# A minibinder interface on bacterial ribosomal protein uL18

Target, bacterial large ribosomal subunit protein uL18: MAFKSYTDKEKRKRRVRKKISGTTERPRLSVFRSNRYLYAQIIDDSTMKTLVSGNTLKDNKGSNKSSAAALGKLVGDKAIEQKIDSVIFDRGCNKYHGVIKELADGARETGLKF

Starting design, a 69-residue minibinder: SDDEEIIAMMQEFNEFMLRAYERSKRPALIRRIYREGLDRLKDAVDDPEAFERVALEYRRRALEVVQNQ

A model of the two together, with the target as the first chain:
Amino acid sequence: MAFKSYTDKEKRKRRVRKKISGTTERPRLSVFRSNRYLYAQIIDDSTMKTLVSGNTLKDNKGSNKSSAAALGKLVGDKAIEQKIDSVIFDRGCNKYHGVIKELADGARETGLKF
Amino acid sequence: SDDEEIIAMMQEFNEFMLRAYERSKRPALIRRIYREGLDRLKDAVDDPEAFERVALEYRRRALEVVQNQ
């Protein structure tokens, strides 16, 4: 009983946080973080199109900082190739440090602004 | 592998939602359903059964919007 109550409060707090929305001019860079891999995508929320995606299932396998940096660079390179130079970074409920920060830093190395 | 299947389900979810968006007379509602679904899927990436359940739930919500127009 008490454990489930805490979970429900945590979920409710997530729902009231401001939702970041991407546009065609500044699409949203979103990250799915698994215990074993990372999946990142750049989404134009106004048209519901996924413009770029990448994961760490094969090359630079894992969900550690090294894998995150490589994924950030991969997604950033793909974005630059499609003439996407600016995004809105959506860290969700993740803190901006560790694995998430390494992914962001990797993406910035490609010239992607955010 | 389960990880490959989750990524495939994510791609299928995105494609399904885009199709619903294109067919709907209420595109803003489809966008909201999609965003909520994506956020819930993020929380389920390590639980394939929960991931699939969430994906199907939100696909059903989107389909209801299209069917009721």

The site spans the target's β-strands and their adjoining loops. The binder's first helix runs from target Arg36, Tyr37 and Leu57, across Phe32 and Tyr39, to Met48 and Lys49. Its second helix returns from target Met48 past a charged patch formed by target Lys19, Arg28 and Asp90, and the following binder loop lies against target Ser34 and Asn35.

All structures and outcomes here are computed, with each effect judged from the predicted interface and nothing measured in a laboratory. Each variant is built on the running best, initially the starting design, and compared with it.

## The first helix and the surface around target Met48

D3S ranks worse than the starting design. Binder Asp3 forms a salt bridge with target Arg36 and rests against target Tyr37 and Leu57. Serine keeps the packing but has no charge to offer the arginine, which probably explains the decline. A new backbone hydrogen bond from binder Val45 to target Tyr37 does not compensate, and Asp3 stays.

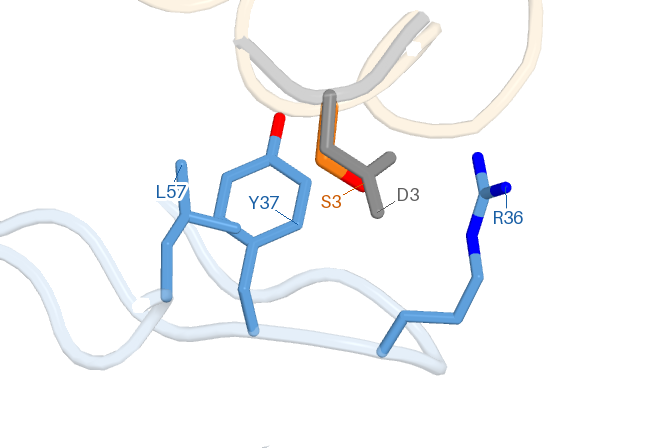
D3S is shown with target Arg36, Tyr37 and Leu57, with the old side chain in gray, the new one in orange and target residues in blue. The close-ups each come from a single predicted structure, whose polar contacts are dashed; the discussion ignores those that don't recur across predictions.

L18E+Y34F is expected to help and becomes the running best. In the binder's first helix, Glu18 trades leucine's packing against target Met48 and Lys49 for a salt bridge with that lysine. In the second helix, Phe34 keeps the contact with target Met48 and also reaches target Ile43. A ring without a hydroxyl may suit this nonpolar patch, but the variant does not separate that effect from the new charge pair.

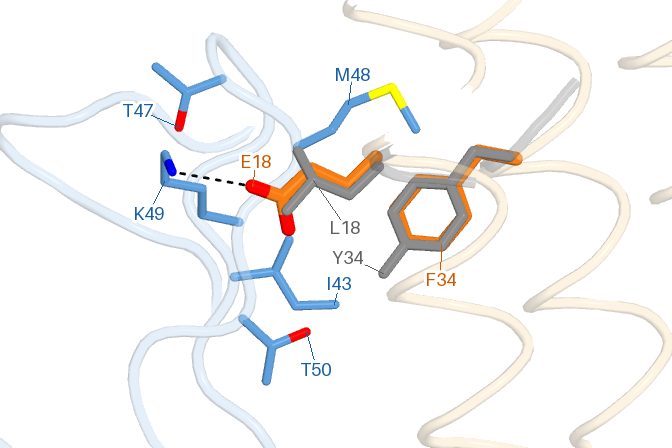
L18E+Y34F is shown with target Ile43, Thr47, Met48, Lys49 and Thr50.

I30W+R31W ranks far worse. Binder Ile30 and Arg31, near the start of the second helix, both lean on target Met48, whereas the variant cannot be placed reliably on the target. Adjacent tryptophans may be too bulky here, although there are no dependable contacts to confirm this.

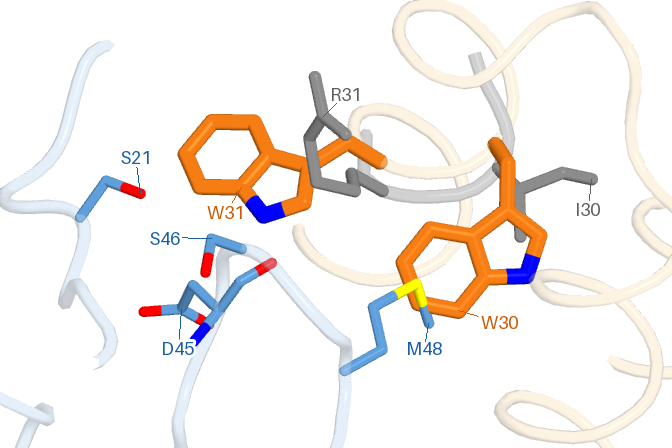
I30W+R31W is overlaid on the earlier design's pose, beside target Ser21, Asp45, Ser46 and Met48.

R31K+L41Y is expected to hurt severely. In the running best, binder Arg31 touches target Met48, and Leu41, farther along the same helix, only grazes target Phe32. The variant again yields no trustworthy binding geometry. Tyrosine could crowd its neighbors, or lysine could be a poor substitute for arginine's broad, flat tip, but the cause remains unresolved.

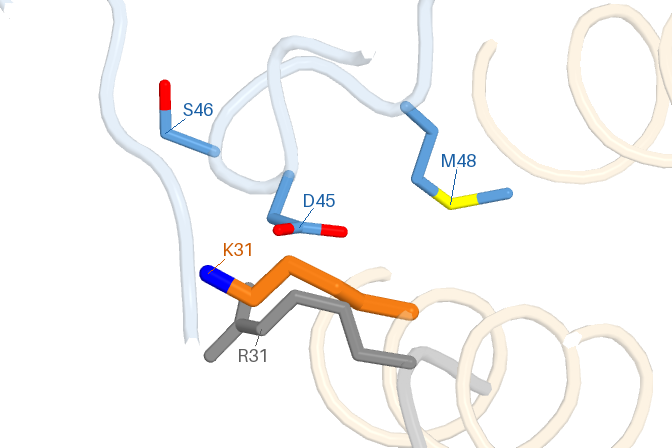
R31K is shown beside target Asp45, Ser46 and Met48.

With E18P+F34Y, the design also ranks far worse. Binder Pro18 loses the salt bridge to target Lys49 and scarcely reaches target Met48, while binder Tyr34 keeps its contact with Met48 but loses target Ile43. Proline lacks the backbone amide hydrogen that a helix needs, so distortion of the first helix is a plausible contributor. Both mutations are discarded.

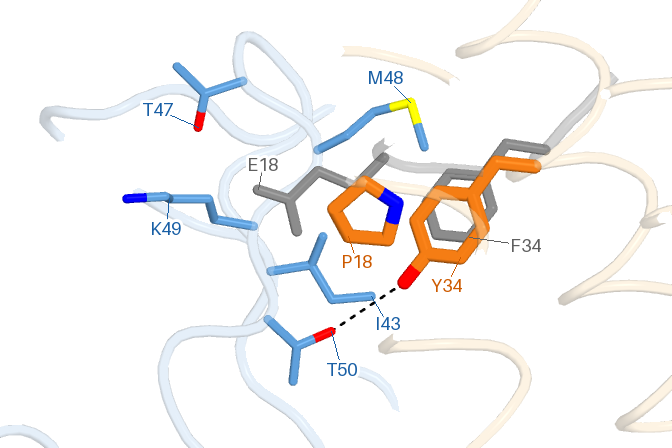
E18P+F34Y is shown with target Ile43, Thr47, Met48, Lys49 and Thr50.

## The binder loop and the helices along the site

V45M ranks better and is carried forward. In the running best, Val45 of the binder loop packs only against target Ser34. Methionine extends across target Phe32, Arg33, Ser34 and Tyr37, and adds a backbone hydrogen bond to Tyr37. Its longer, flexible side chain appears to fill a surface that valine covers poorly. Elsewhere, binder Leu38 gains contact with target Phe32, and binder Glu18 settles against target Lys49. Binder Lys42 loses its hydrogen bond to target Ser30 but also escapes the like charge of target Arg28.

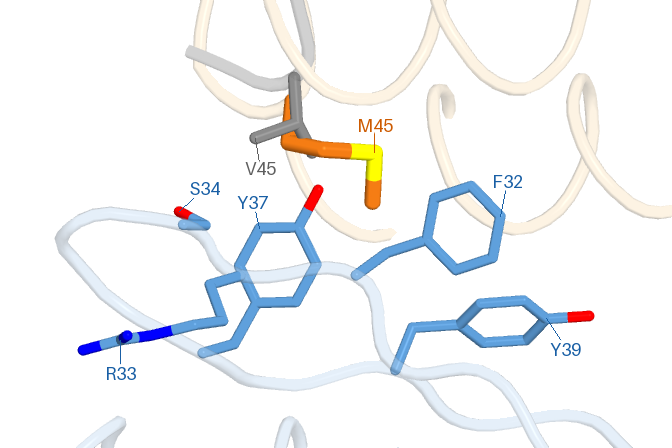
V45M is shown with target Phe32, Arg33, Ser34, Tyr37 and Tyr39.

Q11V+R35P is expected to hurt greatly. Binder position 11, in the first helix, makes only glancing contact with target Tyr39 as either residue. Binder Arg35 is far more engaged: it hydrogen bonds to the backbone of target Ile20, pairs with target Asp90 and lies against target Arg28 despite their like charges. Proline retains just a faint contact with Arg28, and binder Ile30 leaves target Met48, although binder Lys42 regains target Ser30. Lost polar contacts and a disturbed second helix could both contribute.

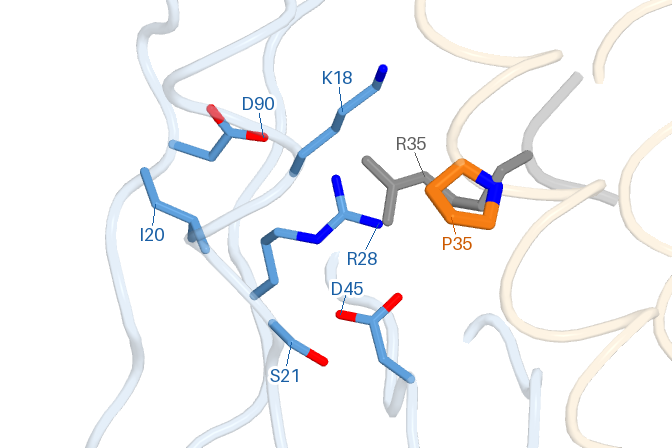
R35P is shown with target residues including Ile20, Arg28 and Asp90.

E18L+Y58H ranks better, giving a new running best. Returning binder position 18 to leucine gives up the salt bridge with target Lys49 while preserving packing against target Met48 and Lys49. Binder position 58, in the third helix, has no persistent target contact before or after. Other contacts appear between binder Arg31 and target Ser46, binder Arg35 and target Lys19, and binder Lys42 and target Ser30. The salt bridge thus seems dispensable, but the gain cannot be assigned to either mutation alone.

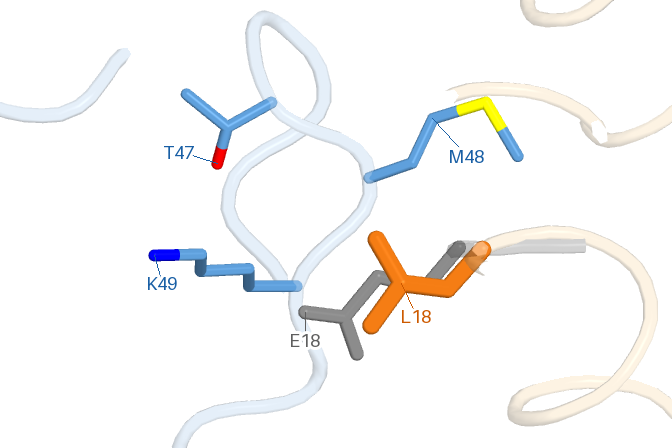
E18L is shown with target Thr47, Met48 and Lys49.

## The charged patch and the periphery

R35M+D39Y is expected to hurt. Binder Met35 still lies against target Arg28, but loses arginine's contact with target Lys19, its hydrogen bond to the Ile20 backbone and its salt bridge with Asp90. One helical turn away, binder Tyr39 hydrogen bonds to target Asp90, whereas Asp39 only brushes target Lys19. Binder Arg31 also loses target Ser46. Removing the like-charge pairing and adding a hydrogen bond apparently do not offset these losses.

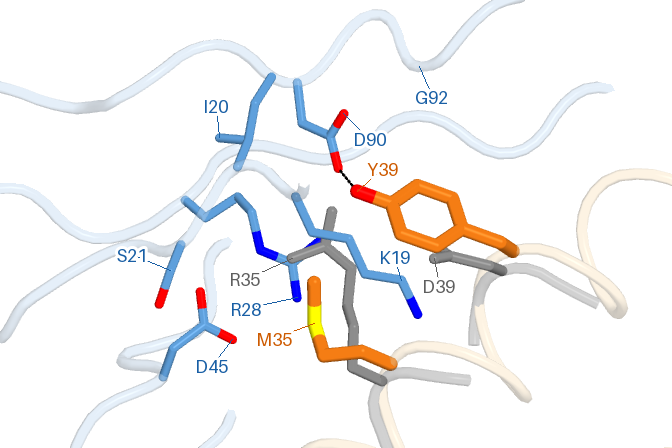
R35M+D39Y is shown with target residues including Lys19, Ile20, Arg28 and Asp90.

The variant R35H+M45V ranks far worse. Binder His35 keeps only the packing against target Arg28, probably because it is too short to reproduce arginine's polar contacts. Binder Val45 holds target Phe32 and Ser34 but gives up Arg33 and Tyr37, including the backbone hydrogen bond. Since V45M helps on its own, its reversal likely accounts for part of the drop.

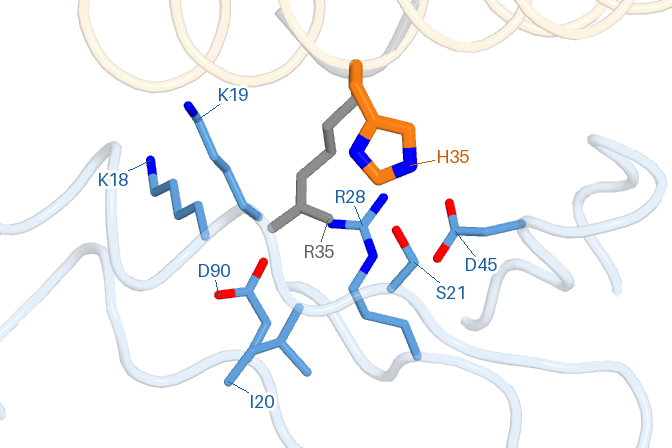
R35H is shown with target residues including Lys19, Ile20, Arg28 and Asp90.

I30S+D39H is expected to hurt badly. Small, polar Ser30 on the binder hardly reaches target Met48, against which isoleucine packs. Binder His39 meets target Lys13 in place of aspartate's marginal contact with target Lys19. The whole binder shifts, separating its Glu4 from target Leu57 and its Arg35 from target Lys19 and Arg28. Either mutation could drive this movement, and neither is kept.

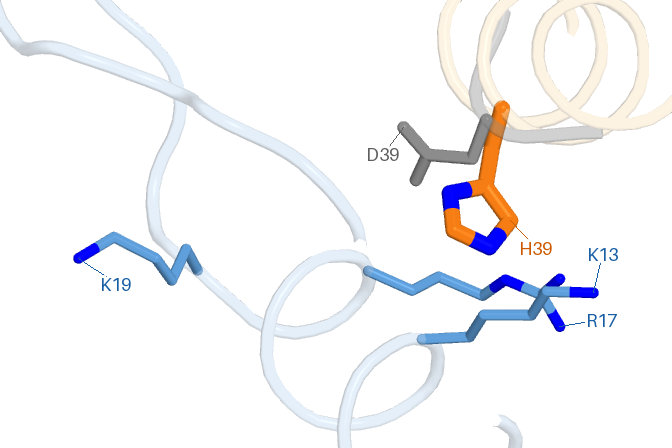
D39H is shown with target Lys13, Arg17 and Lys19.

Q67E leaves the ranking essentially unchanged. Neither glutamine nor glutamate makes lasting contact with the target from this position near the end of the binder's third helix, which fits the neutral result. The running best retains Gln67.

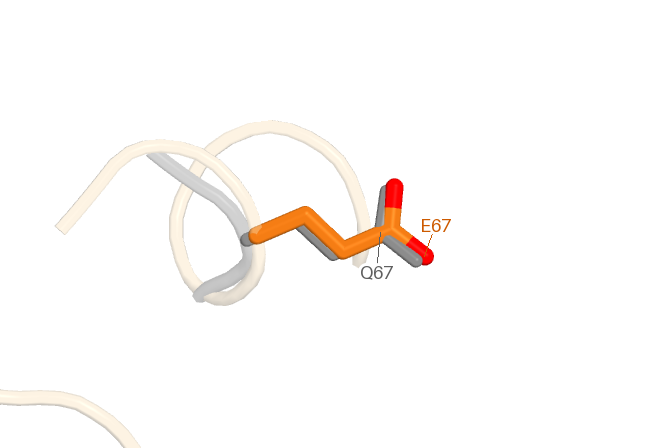
Q67E is shown with no target residue close enough to draw.

## The first helix across the target's strands

M10E+E36I ranks far worse. Binder Met10 lies against target Phe32 and Tyr39, while binder Glu36, in the second helix, only skims target Arg15. The prediction finds no reliable placement for the variant. Burying a carboxylate against aromatic rings would be costly, which makes M10E the likelier cause, although its effect is not isolated.

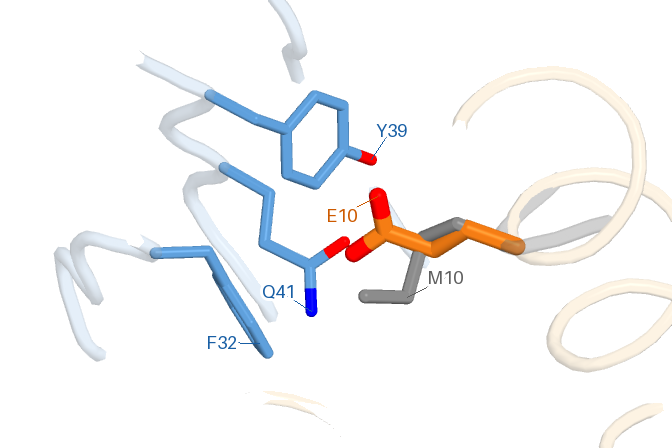
M10E is overlaid on the earlier design's pose, beside target Phe32, Tyr39 and Gln41.

On its own, M10W is expected to hurt. Tryptophan contacts target Phe32 and Tyr39 just as methionine does, so the local partners do not explain the result. Farther away, binder Arg35 loses target Lys19 and exchanges its salt bridge with target Asp90 for one with target Asp45, and binder Arg31 loses target Ser46. The large, rigid ring may alter how the binder sits, and Met10 stays.

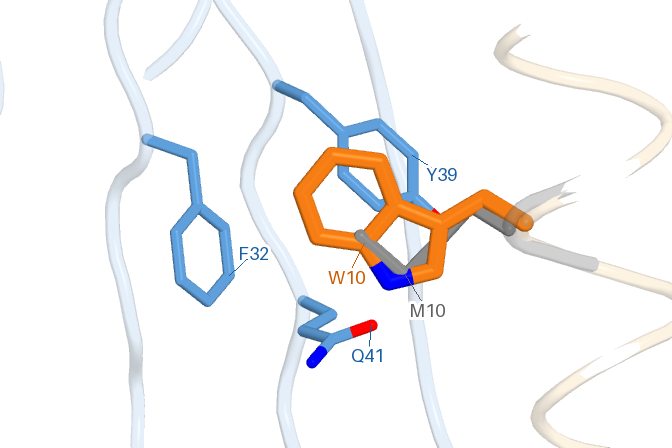
M10W is shown with target Phe32, Tyr39 and Gln41.

M17R+A28S ranks about level with the running best and is not adopted. Where binder Met17 only grazes target Met48, Arg17 packs against it and hydrogen bonds to its backbone and to target Thr50. Binder position 28, in the second helix, has no stable target contact as either residue. Binder Arg31 swaps packing against target Ser46 for a hydrogen bond to its backbone, while binder Glu4 and Leu18 lose target Leu57 and Met48, respectively. The gains and losses may simply cancel.

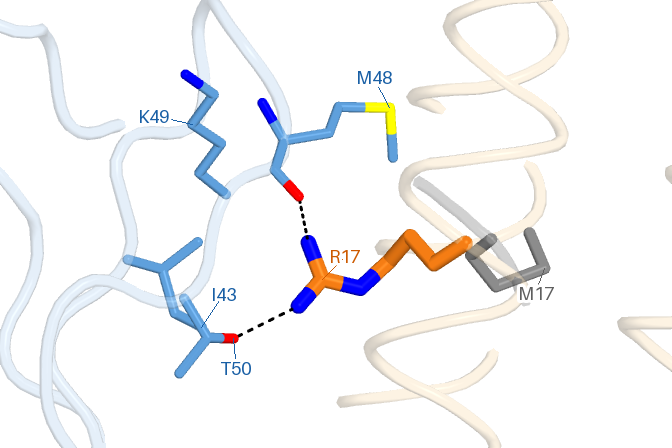
M17R is shown with target Ile43, Met48, Lys49 and Thr50.

Y21H+E36D is expected neither to help nor to hurt, so the running best stands. Binder His21 preserves tyrosine's packing against target Thr47 and Met48 but loses the hydrogen bond to the backbone of target Ser46. Binder position 36 moves from a marginal contact with target Arg15 to one with target Lys19. Ring packing at binder position 21 may therefore matter more than the hydrogen bond.

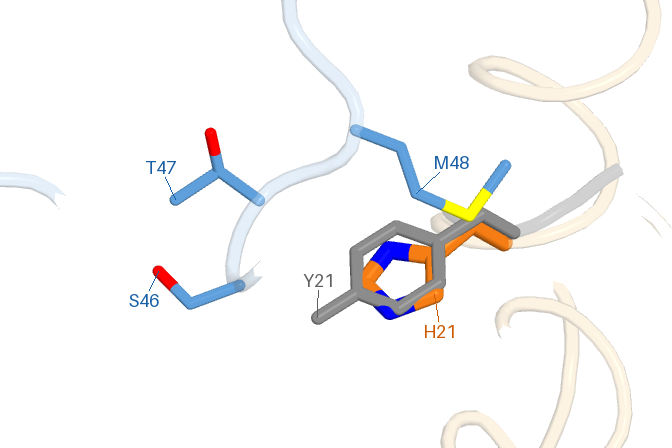
Y21H is shown with target Ser46, Thr47 and Met48.

## The interface as a whole

The best design overall is: SDDEEIIAMMQEFNEFMLRAYERSKRPALIRRIFREGLDRLKDAMDDPEAFERVALEHRRRALEVVQNQ

It differs from the starting design by Y34F+V45M+Y58H, ranks far better and has a confidently predicted interface.

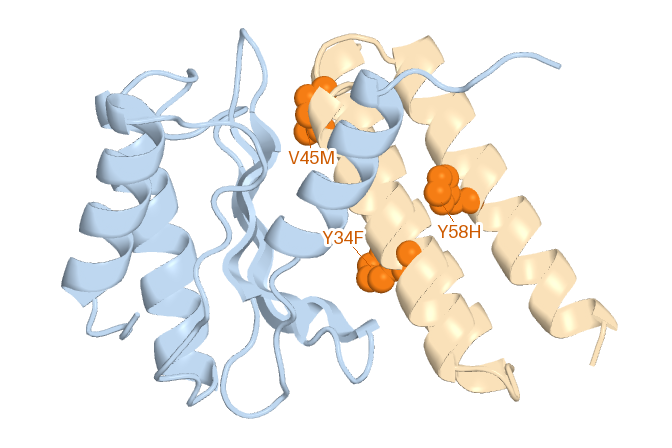
The final complex is shown with the target in pale blue, the binder in pale orange and side chains that differ from the start as orange spheres.

The predictions favor a binder that covers the target's exposed nonpolar surfaces with side chains of suitable size. Around target Phe32, Tyr37 and Tyr39, they prefer flexible methionine to tryptophan at binder position 10 and to valine at position 45, with binder Ile7 and Leu38 completing the packing. Target Met48 is surrounded by binder Leu18, Ile30, Arg31, Phe34 and a ring at position 21, although the evidence there comes only from combined mutations.

Among polar contacts, the predictions favor an acidic side chain at binder position 3, facing target Arg36. They also appear to favor arginine at binder position 35, reaching target Asp90 and the Ile20 backbone: every variant that replaces it ranks lower, though each carries a second mutation. Binder Asn14, Lys42 and Asp46 supply further modelled hydrogen bonds whose importance is untested. With the same caution about paired mutations, the predictions argue against proline within the contacting helices, charge or excess bulk at binder position 10, tryptophans at positions 30 and 31, and a small polar residue at position 30.